Changing a nanobody against a stress-response A/B barrel protein

The target is a stress-response A/B barrel domain-containing protein from Methylacidiphilum, possibly just one domain of it. The site is a mostly helical surface that mixes charged, polar and nonpolar side chains.

Target sequence: MIHHICLLSSPKAASPEQIDNLMIETRLRLLKIPEVMNLRVGKSVNSNNSYFFFFSFDVDSLEKLELVKQTAYYYQFEKQVLSSLSALKTEYDFEMEPKKETD

Starting nanobody sequence: QVQLQESGGGLVQAGESLRLSCAASGGTSSLSSMGWFRQAPGKEREFVASIVWLLNSTYAMDFVKGRFTISRDNSKNTLYLQMNSLKPEDTAVYYCAAFSYDGGTDSNDPYDYWGQGTQVTVSS

Structure prediction before any mutation:
């Protein structure tokens, strides 16, 4: 299982209302994608963060992650929601089951 | 339940302008966004521009950026597409679409509601 983390930065300040509504939009759009599990969304609580927002979810594999990114829901989330705020993603992927039997 | 009706298409010369309208009616209180798509002959339908209601923010694809402006009427649930500096490549059927928070489940087409389309023809 892969944990996918996206941190958002932007050269433009989004209003507090826009950030709260982004939490709603992110959940409503990404929860329509069946491969997305354990979706989390959050906003920055202080001005020292380089990132104003994050979302994260689990997928079964990196192959499934690519399928998520190719769905119309995810593509439109990036193009319509994130781009409308000039948001830039920094992405991190972690394996949730790191130990395997040795070869 | 949401019904979308486009208008404003037609035949114009290259360099001219058109304004498309899309009126939304019915159960519109749960709409998240509205947008414009287009489909040229022999091509797949492509996204043009959208407004996200809660964010009051817009996005337009690069191939129309600076030429097309999407906007809405606050009081009438009406979406507009102002199309300036039209090119023959802009010739297509233009569709209005709406995404609803409580709408459809089709993962291949996230927009729940579609208009019938309006033809825009740009001659050289």

Numbering runs sequentially along each chain, without an antibody scheme. All structures and binding outcomes here come from computed models of the complex, not from measurements. Each variant is built on and compared with the template, the best design so far, and every change is made in the binder.

1. What does Ser32Phe do in CDR1? It is predicted to weaken binding. Serine donates a hydrogen bond to the target's Glu25, which a phenyl ring cannot do. The variant has no reliable pose, so the lost bond and the added bulk are only possible causes.

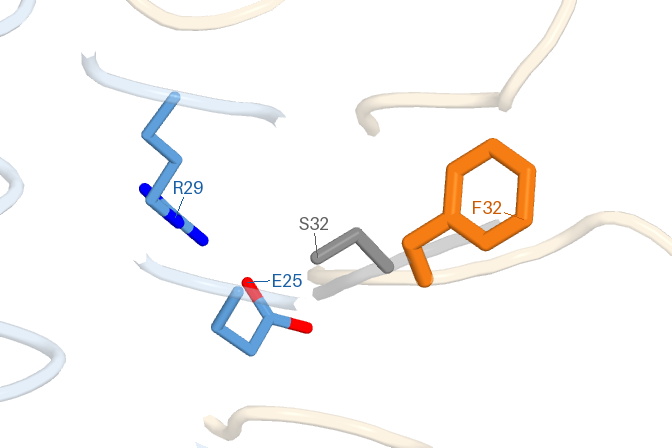
Ser32Phe on the template's pose near target Glu25 and Arg29, with the old side chain gray, the new one orange and target residues blue. Dashes in these pictures mark polar contacts in a single prediction; the description keeps to bonds found in a majority of the models.

2. How does Val52Ser + Ser107Arg fare? The pair gives a predicted loss. Val52 in CDR2 rests against the target's Glu25 and Val81, while Ser107 in CDR3 only grazes target Ala72 and Tyr73. No dependable pose emerges, but serine would offer less nonpolar surface than valine.

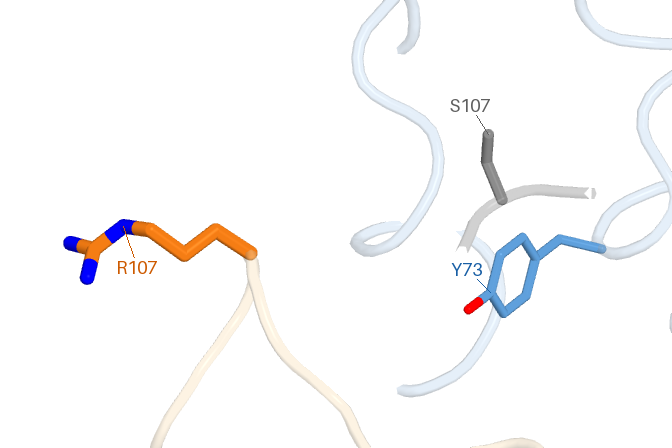
Ser107Arg on the template's pose, beside target Tyr73.

3. And Ser50Met + Ser107Arg? This is predicted to strengthen binding greatly. Both serines hardly reach the target. In CDR2, the longer Met50 lies against target Gln80, while Arg107 forms a salt bridge with target Glu35 and a backbone-to-backbone hydrogen bond with target Ala72. Both changes enter the template, and the arginine's presence here suggests that Val52Ser was the previous variant's problem.

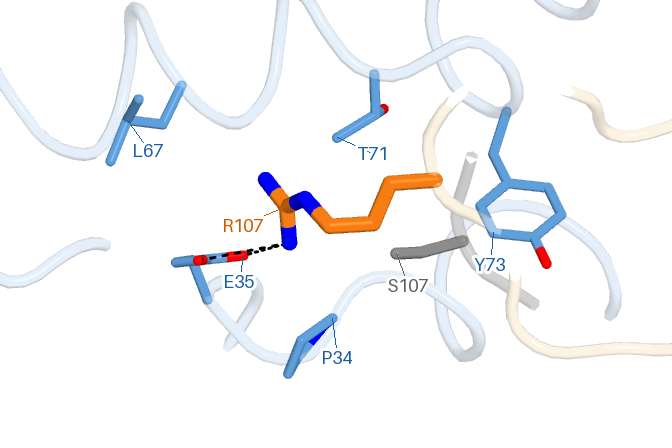
Ser107Arg with target Pro34, Glu35, Leu67, Thr71 and Tyr73.

4. What comes of Ser57Leu + Thr105Leu? A large predicted loss follows. Ser57 in CDR2 sits against the target's Ser84 and hydrogen-bonds to it, whereas Thr105 in CDR3 just brushes target Tyr73. Leucine cannot supply that bond, a plausible cost, though the model cannot place this variant with confidence.

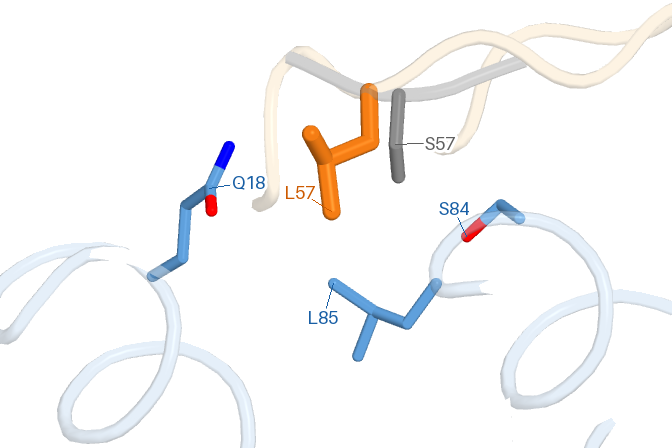
Ser57Leu with target Gln18, Ser84 and Leu85.

5. How about Ser57Asn + Tyr111Glu? Binding is predicted to weaken sharply. Asparagine is polar but may not reproduce serine's close fit to target Ser84. In CDR3, glutamate replaces a tyrosine that lies on target Gln76 and hydrogen-bonds to it and to Gln80. With the pose uncertain, either change could be responsible.

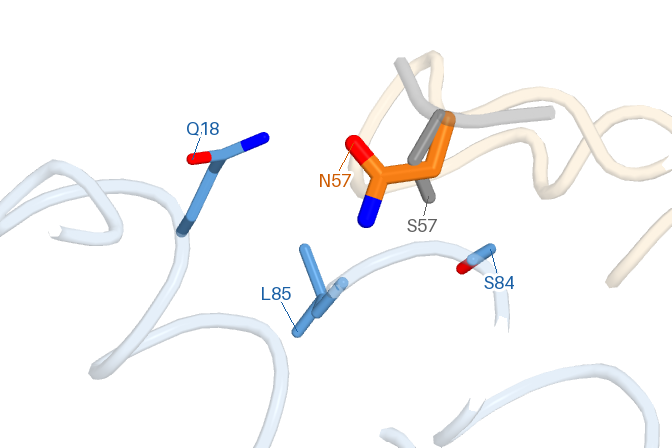
Ser57Asn on the template's pose, with target Gln18, Ser84 and Leu85.

6. What happens with Leu55Asn + Tyr111Thr? The result is a large predicted loss, with no trustworthy pose. Leu55 in CDR2 nestles among the target's Gln18, Asn21, Leu22 and Leu85, where a polar amide probably suits the leucines poorly. Threonine keeps a hydroxyl at 111 but lacks tyrosine's reach toward the target's glutamines.

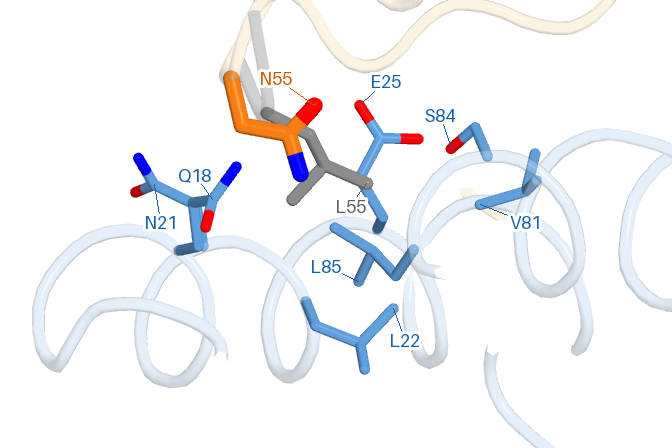
Leu55Asn on the template's pose, among target residues including Asn21, Leu22 and Leu85.

7. Where does Ser33Asp + Gly104Met lead? It is predicted to weaken binding. In CDR1, Asp33 turns serine's hydrogen bond with target Arg29 into a salt bridge, but brings negative charge close to target Glu25. In CDR3, Met104 drops glycine's backbone bond to target Tyr73 and finds no lasting contact, although the binder's Thr105 now bonds to that tyrosine.

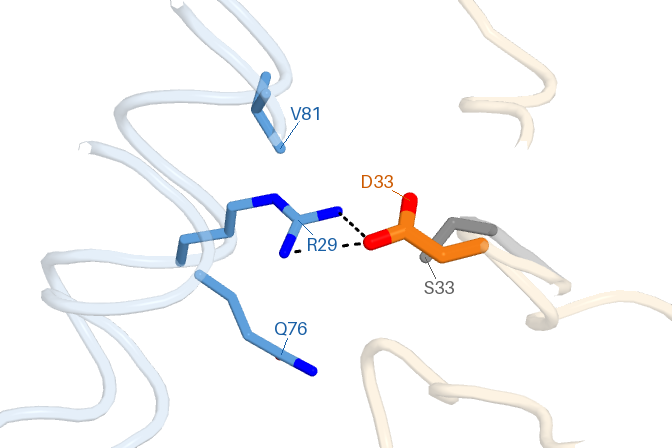
Ser33Asp with target Arg29, Gln76 and Val81.

8. What is the effect of Ser33Gln + Phe99Tyr? The predicted loss is large. Ser33 bonds to the target's Arg29, and Phe99 in CDR3 lies against target Arg29, Lys32 and Tyr73. Both replacements are bigger and might crowd this shared area, but there is no reliable pose to confirm it.

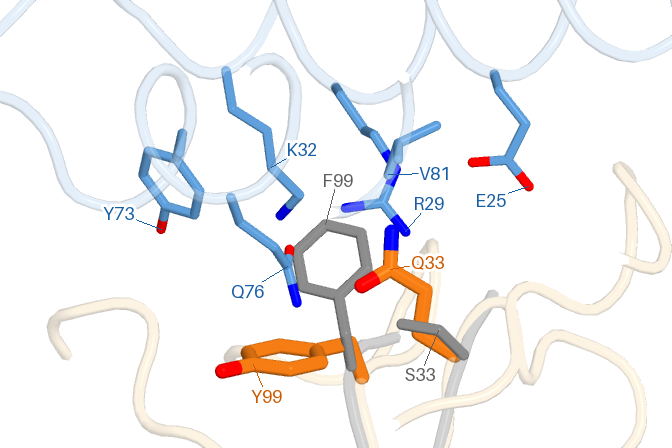
Ser33Gln + Phe99Tyr on the template's pose, with target residues including Arg29, Lys32 and Tyr73.

9. How does Phe99Gln + Gly104Pro turn out? It yields a predicted gain. Gln99 trades the ring's packing for a hydrogen bond to target Gln76, which the binder's Met50 now also touches. Pro104 loses the backbone bond to target Tyr73 but may stiffen CDR3. The binder's Ser32 gives up its bonds to target Glu25 and Arg29, so these appear dispensable here. Both changes carry forward, with their separate shares unknown.

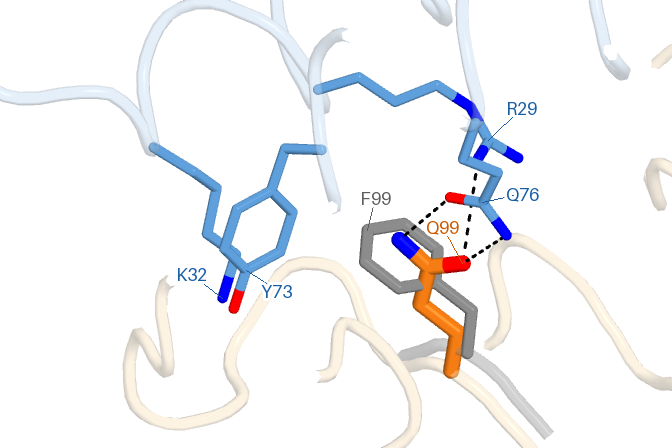
Phe99Gln with target Arg29, Lys32, Tyr73 and Gln76.

10. What does Ser33Asp do alone? Binding is predicted to weaken. In place of serine's hydrogen bond, aspartate makes a salt bridge with target Arg29 and adds a bond to target Gln76, yet the binder's Met50 loses contact with that glutamine. Stripping water from a carboxylate may cost more than these bonds repay.

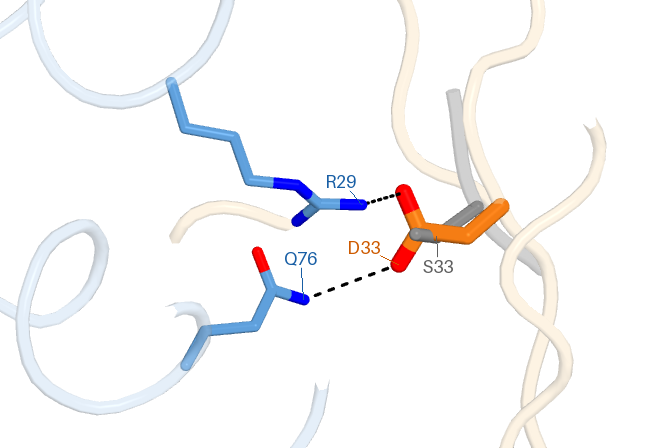
Ser33Asp with target Arg29 and Gln76.

11. What follows from Gln99Ile + Pro110Phe in CDR3? The pair is predicted to weaken binding substantially. Ile99 touches target Gln76 but cannot keep glutamine's hydrogen bond. Phe110 retains proline's contacts with target Ala72 and Gln76 and adds a backbone bond to the latter, but loses target Tyr73. The missing amide or a looser loop could each explain the result.

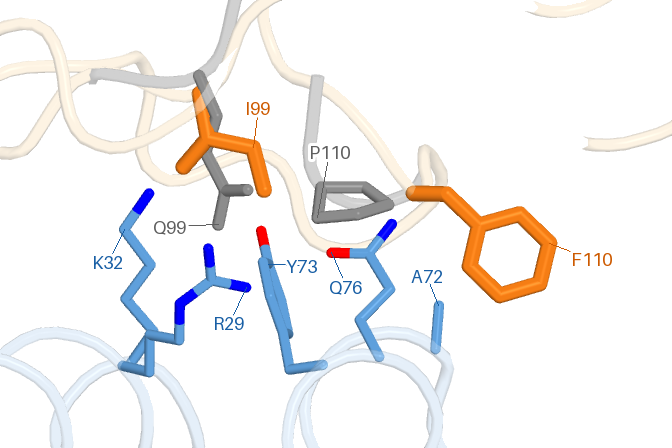
Gln99Ile + Pro110Phe with target Arg29, Lys32, Ala72, Tyr73 and Gln76.

12. What about Met50Ser? Restoring the serine brings a large predicted loss. Methionine lies against the target's Gln76 and Gln80, while serine scarcely reaches Gln80, and the binder's Ser33 also loses its bond to target Arg29. This single change shows that Met50 matters in its own right, probably by filling space.

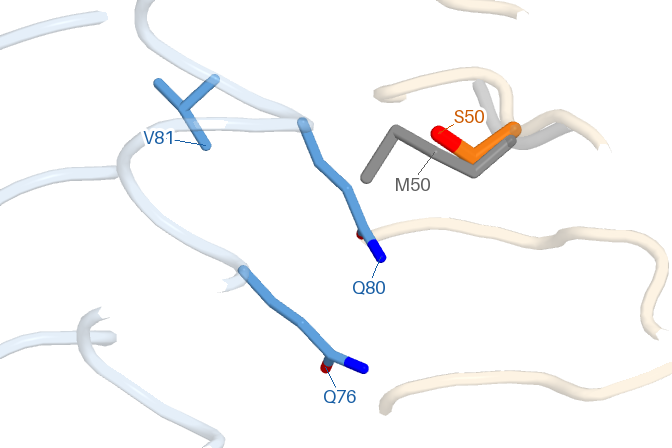
Met50Ser with target Gln76, Gln80 and Val81.

13. How does Tyr101Lys + Asp102Ile compare in CDR3? Predicted binding is essentially unchanged, and the template stays. Lys101 keeps tyrosine's contact with target Leu28, presumably through its carbon chain, and the backbone bond to target Lys32. Asp102 has no stable partner in this template, and isoleucine only skims that lysine.

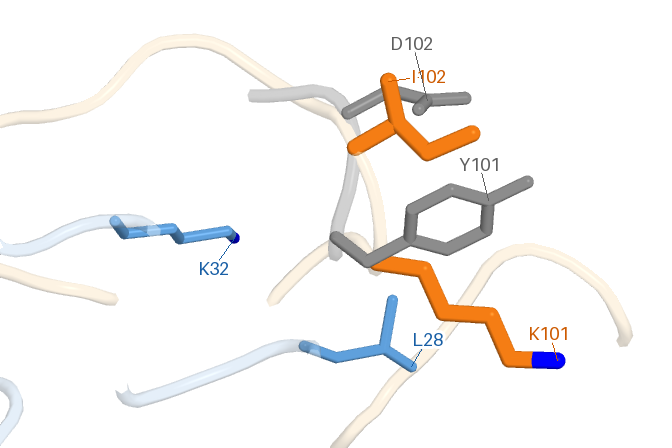
Tyr101Lys + Asp102Ile with target Leu28 and Lys32.

14. What does Asn56Gly do in CDR2? It is predicted to strengthen binding, and it joins the template. Neither residue holds a steady target contact, so any effect is likely indirect, perhaps through a turn that glycine adopts more easily. The pose shifts: the binder's Ser33 and Gln99 gain hydrogen bonds to target Gln80, and its Tyr101 settles against target Arg29. In exchange, framework Phe47 leaves target Gln80, Met50 leaves target Gln76, and the binder's Leu54 loses a backbone bond to target Asn21.

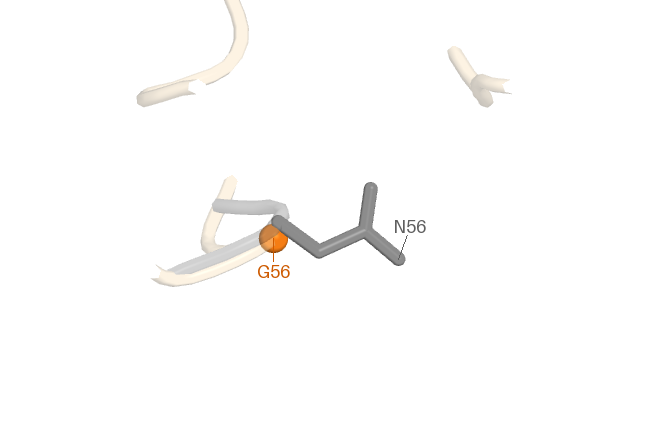
Asn56Gly, with no target residue near enough to draw.

15. What results from Ser32Phe + Ser33Asp? The outcome is a large predicted loss. Phe32 leans on target Arg29, which serine hardly touches. Asp33 forms a salt bridge with that arginine, but lacks serine's bond to target Gln80 and sits near the like charge of target Glu25. As the pose moves, the binder's Gln99 lets go of Gln80 and its Tyr101 of Glu25.

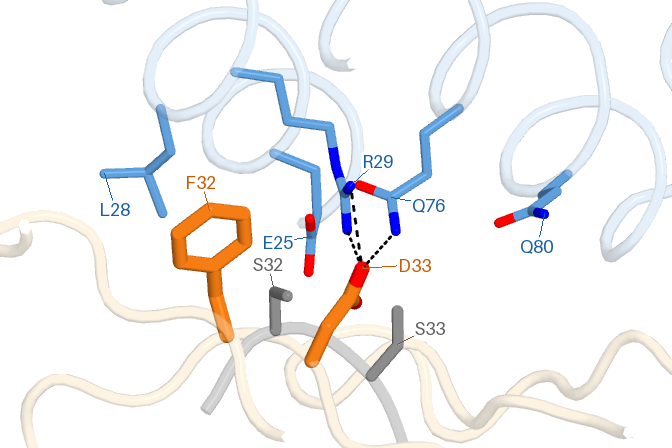
Ser32Phe + Ser33Asp with target Glu25, Leu28, Arg29, Gln76 and Gln80.

16. And Ser33Asp + Tyr59Phe? Binding is predicted to weaken markedly. In CDR2, Phe59 meets target Gln80 and Ser83, whereas tyrosine only brushes target Ser84. Asp33 again pairs with target Arg29, but in a shifted pose both it and the binder's Gln99 bond to target Gln76 instead of Gln80. The binder's Asp102 also loses a salt bridge with target Lys32. Aspartate is the likelier cause, given its predicted loss alone.

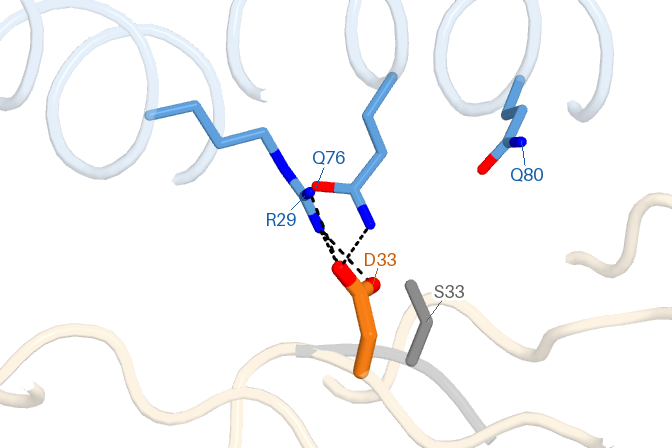
Ser33Asp with target Arg29, Gln76 and Gln80.

17. How does Met50Ser fare on this template? It gives a large predicted loss. Serine now hydrogen-bonds to target Gln80, where methionine packs, but the pose shifts. The binder's Ser33 loses its own bond to Gln80, and its Leu55 comes off target Leu22 and Leu85. A hydroxyl seems a poor substitute for methionine's bulk.

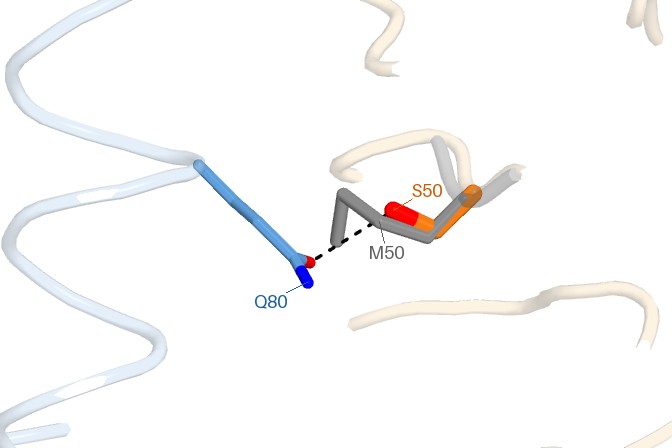
Met50Ser beside target Gln80, with the template laid onto the variant's pose.

18. What comes of Leu55Met + Ser57Asp? The pair is predicted to weaken binding severely and leaves no dependable pose. Leu55 fits against the target's Asn21, Leu22 and Leu85, while Ser57 bonds to target Ser84 and touches Leu85. Methionine keeps the nonpolar character but alters the shape, and aspartate would put a charge beside a leucine. Their effects cannot be separated.

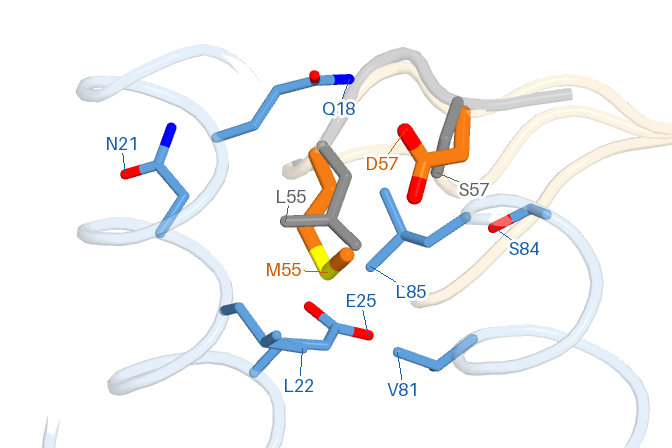
Leu55Met + Ser57Asp on the template's pose, with target residues including Leu22, Ser84 and Leu85.

19. What does Gln99Ser do? It causes a large predicted loss. Glutamine bonds to target Gln80, whereas the shorter serine bonds to target Gln76. The binder's Ser33 also loses Gln80, and its Tyr101 stops packing against target Glu25 and Arg29. Glutamine's reach, as well as its polarity, seems to sustain this arrangement.

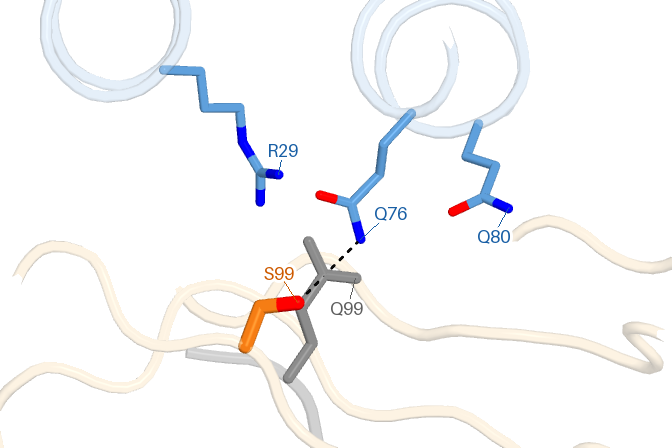
Gln99Ser with target Arg29, Gln76 and Gln80.

The best design overall is the variant from step 14, carrying Ser50Met + Asn56Gly + Phe99Gln + Gly104Pro + Ser107Arg. It is predicted to bind far more strongly than the starting nanobody, and its interface is modelled with confidence.

Its sequence: QVQLQESGGGLVQAGESLRLSCAASGGTSSLSSMGWFRQAPGKEREFVAMIVWLLGSTYAMDFVKGRFTISRDNSKNTLYLQMNSLKPEDTAVYYCAAQSYDGPTDRNDPYDYWGQGTQVTVSS

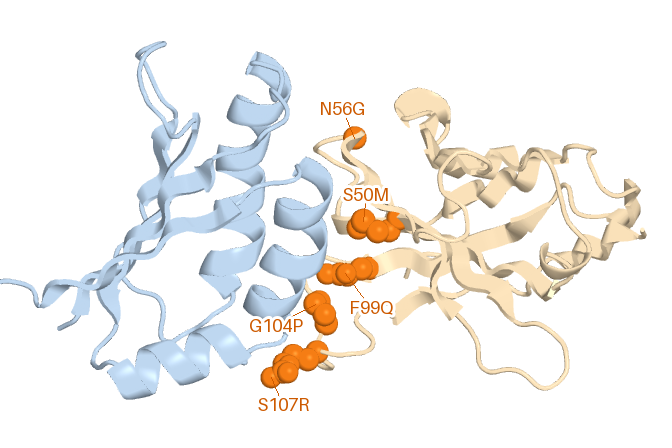
The whole final complex, with the target pale blue, the binder pale orange and side chains that differ from the start as orange spheres.

What does this target want from a binder? The predictions favor surrounding its Gln80 with packing from Met50 and Val52 and hydrogen bonds from Ser33, Gln99 and Tyr111. Position 50 does best with a long nonpolar side chain, 99 with a long neutral polar one, and 33 with a small uncharged one that also bonds to target Arg29.

In CDR2, the models favor keeping Leu54 and Leu55 against the target helix bearing Asn21, glycine at 56, and a small serine at 57 facing target Ser84. In CDR3, Arg107 lies along target Gln70, Thr71, Ala72 and Tyr75, while Pro104 and Pro110 meet target Tyr73 and Gln76 respectively. The binder's Tyr101 and Asp102 engage target Glu25 and Lys32, though both were replaceable in an earlier pose.

The predictions argue against aspartate at 33 despite its salt bridge, phenylalanine at 32, and serine at 50 or 99. Replacing Val52, Leu55, Ser57, Pro110 or Tyr111 also looks risky, although each was changed only alongside another residue.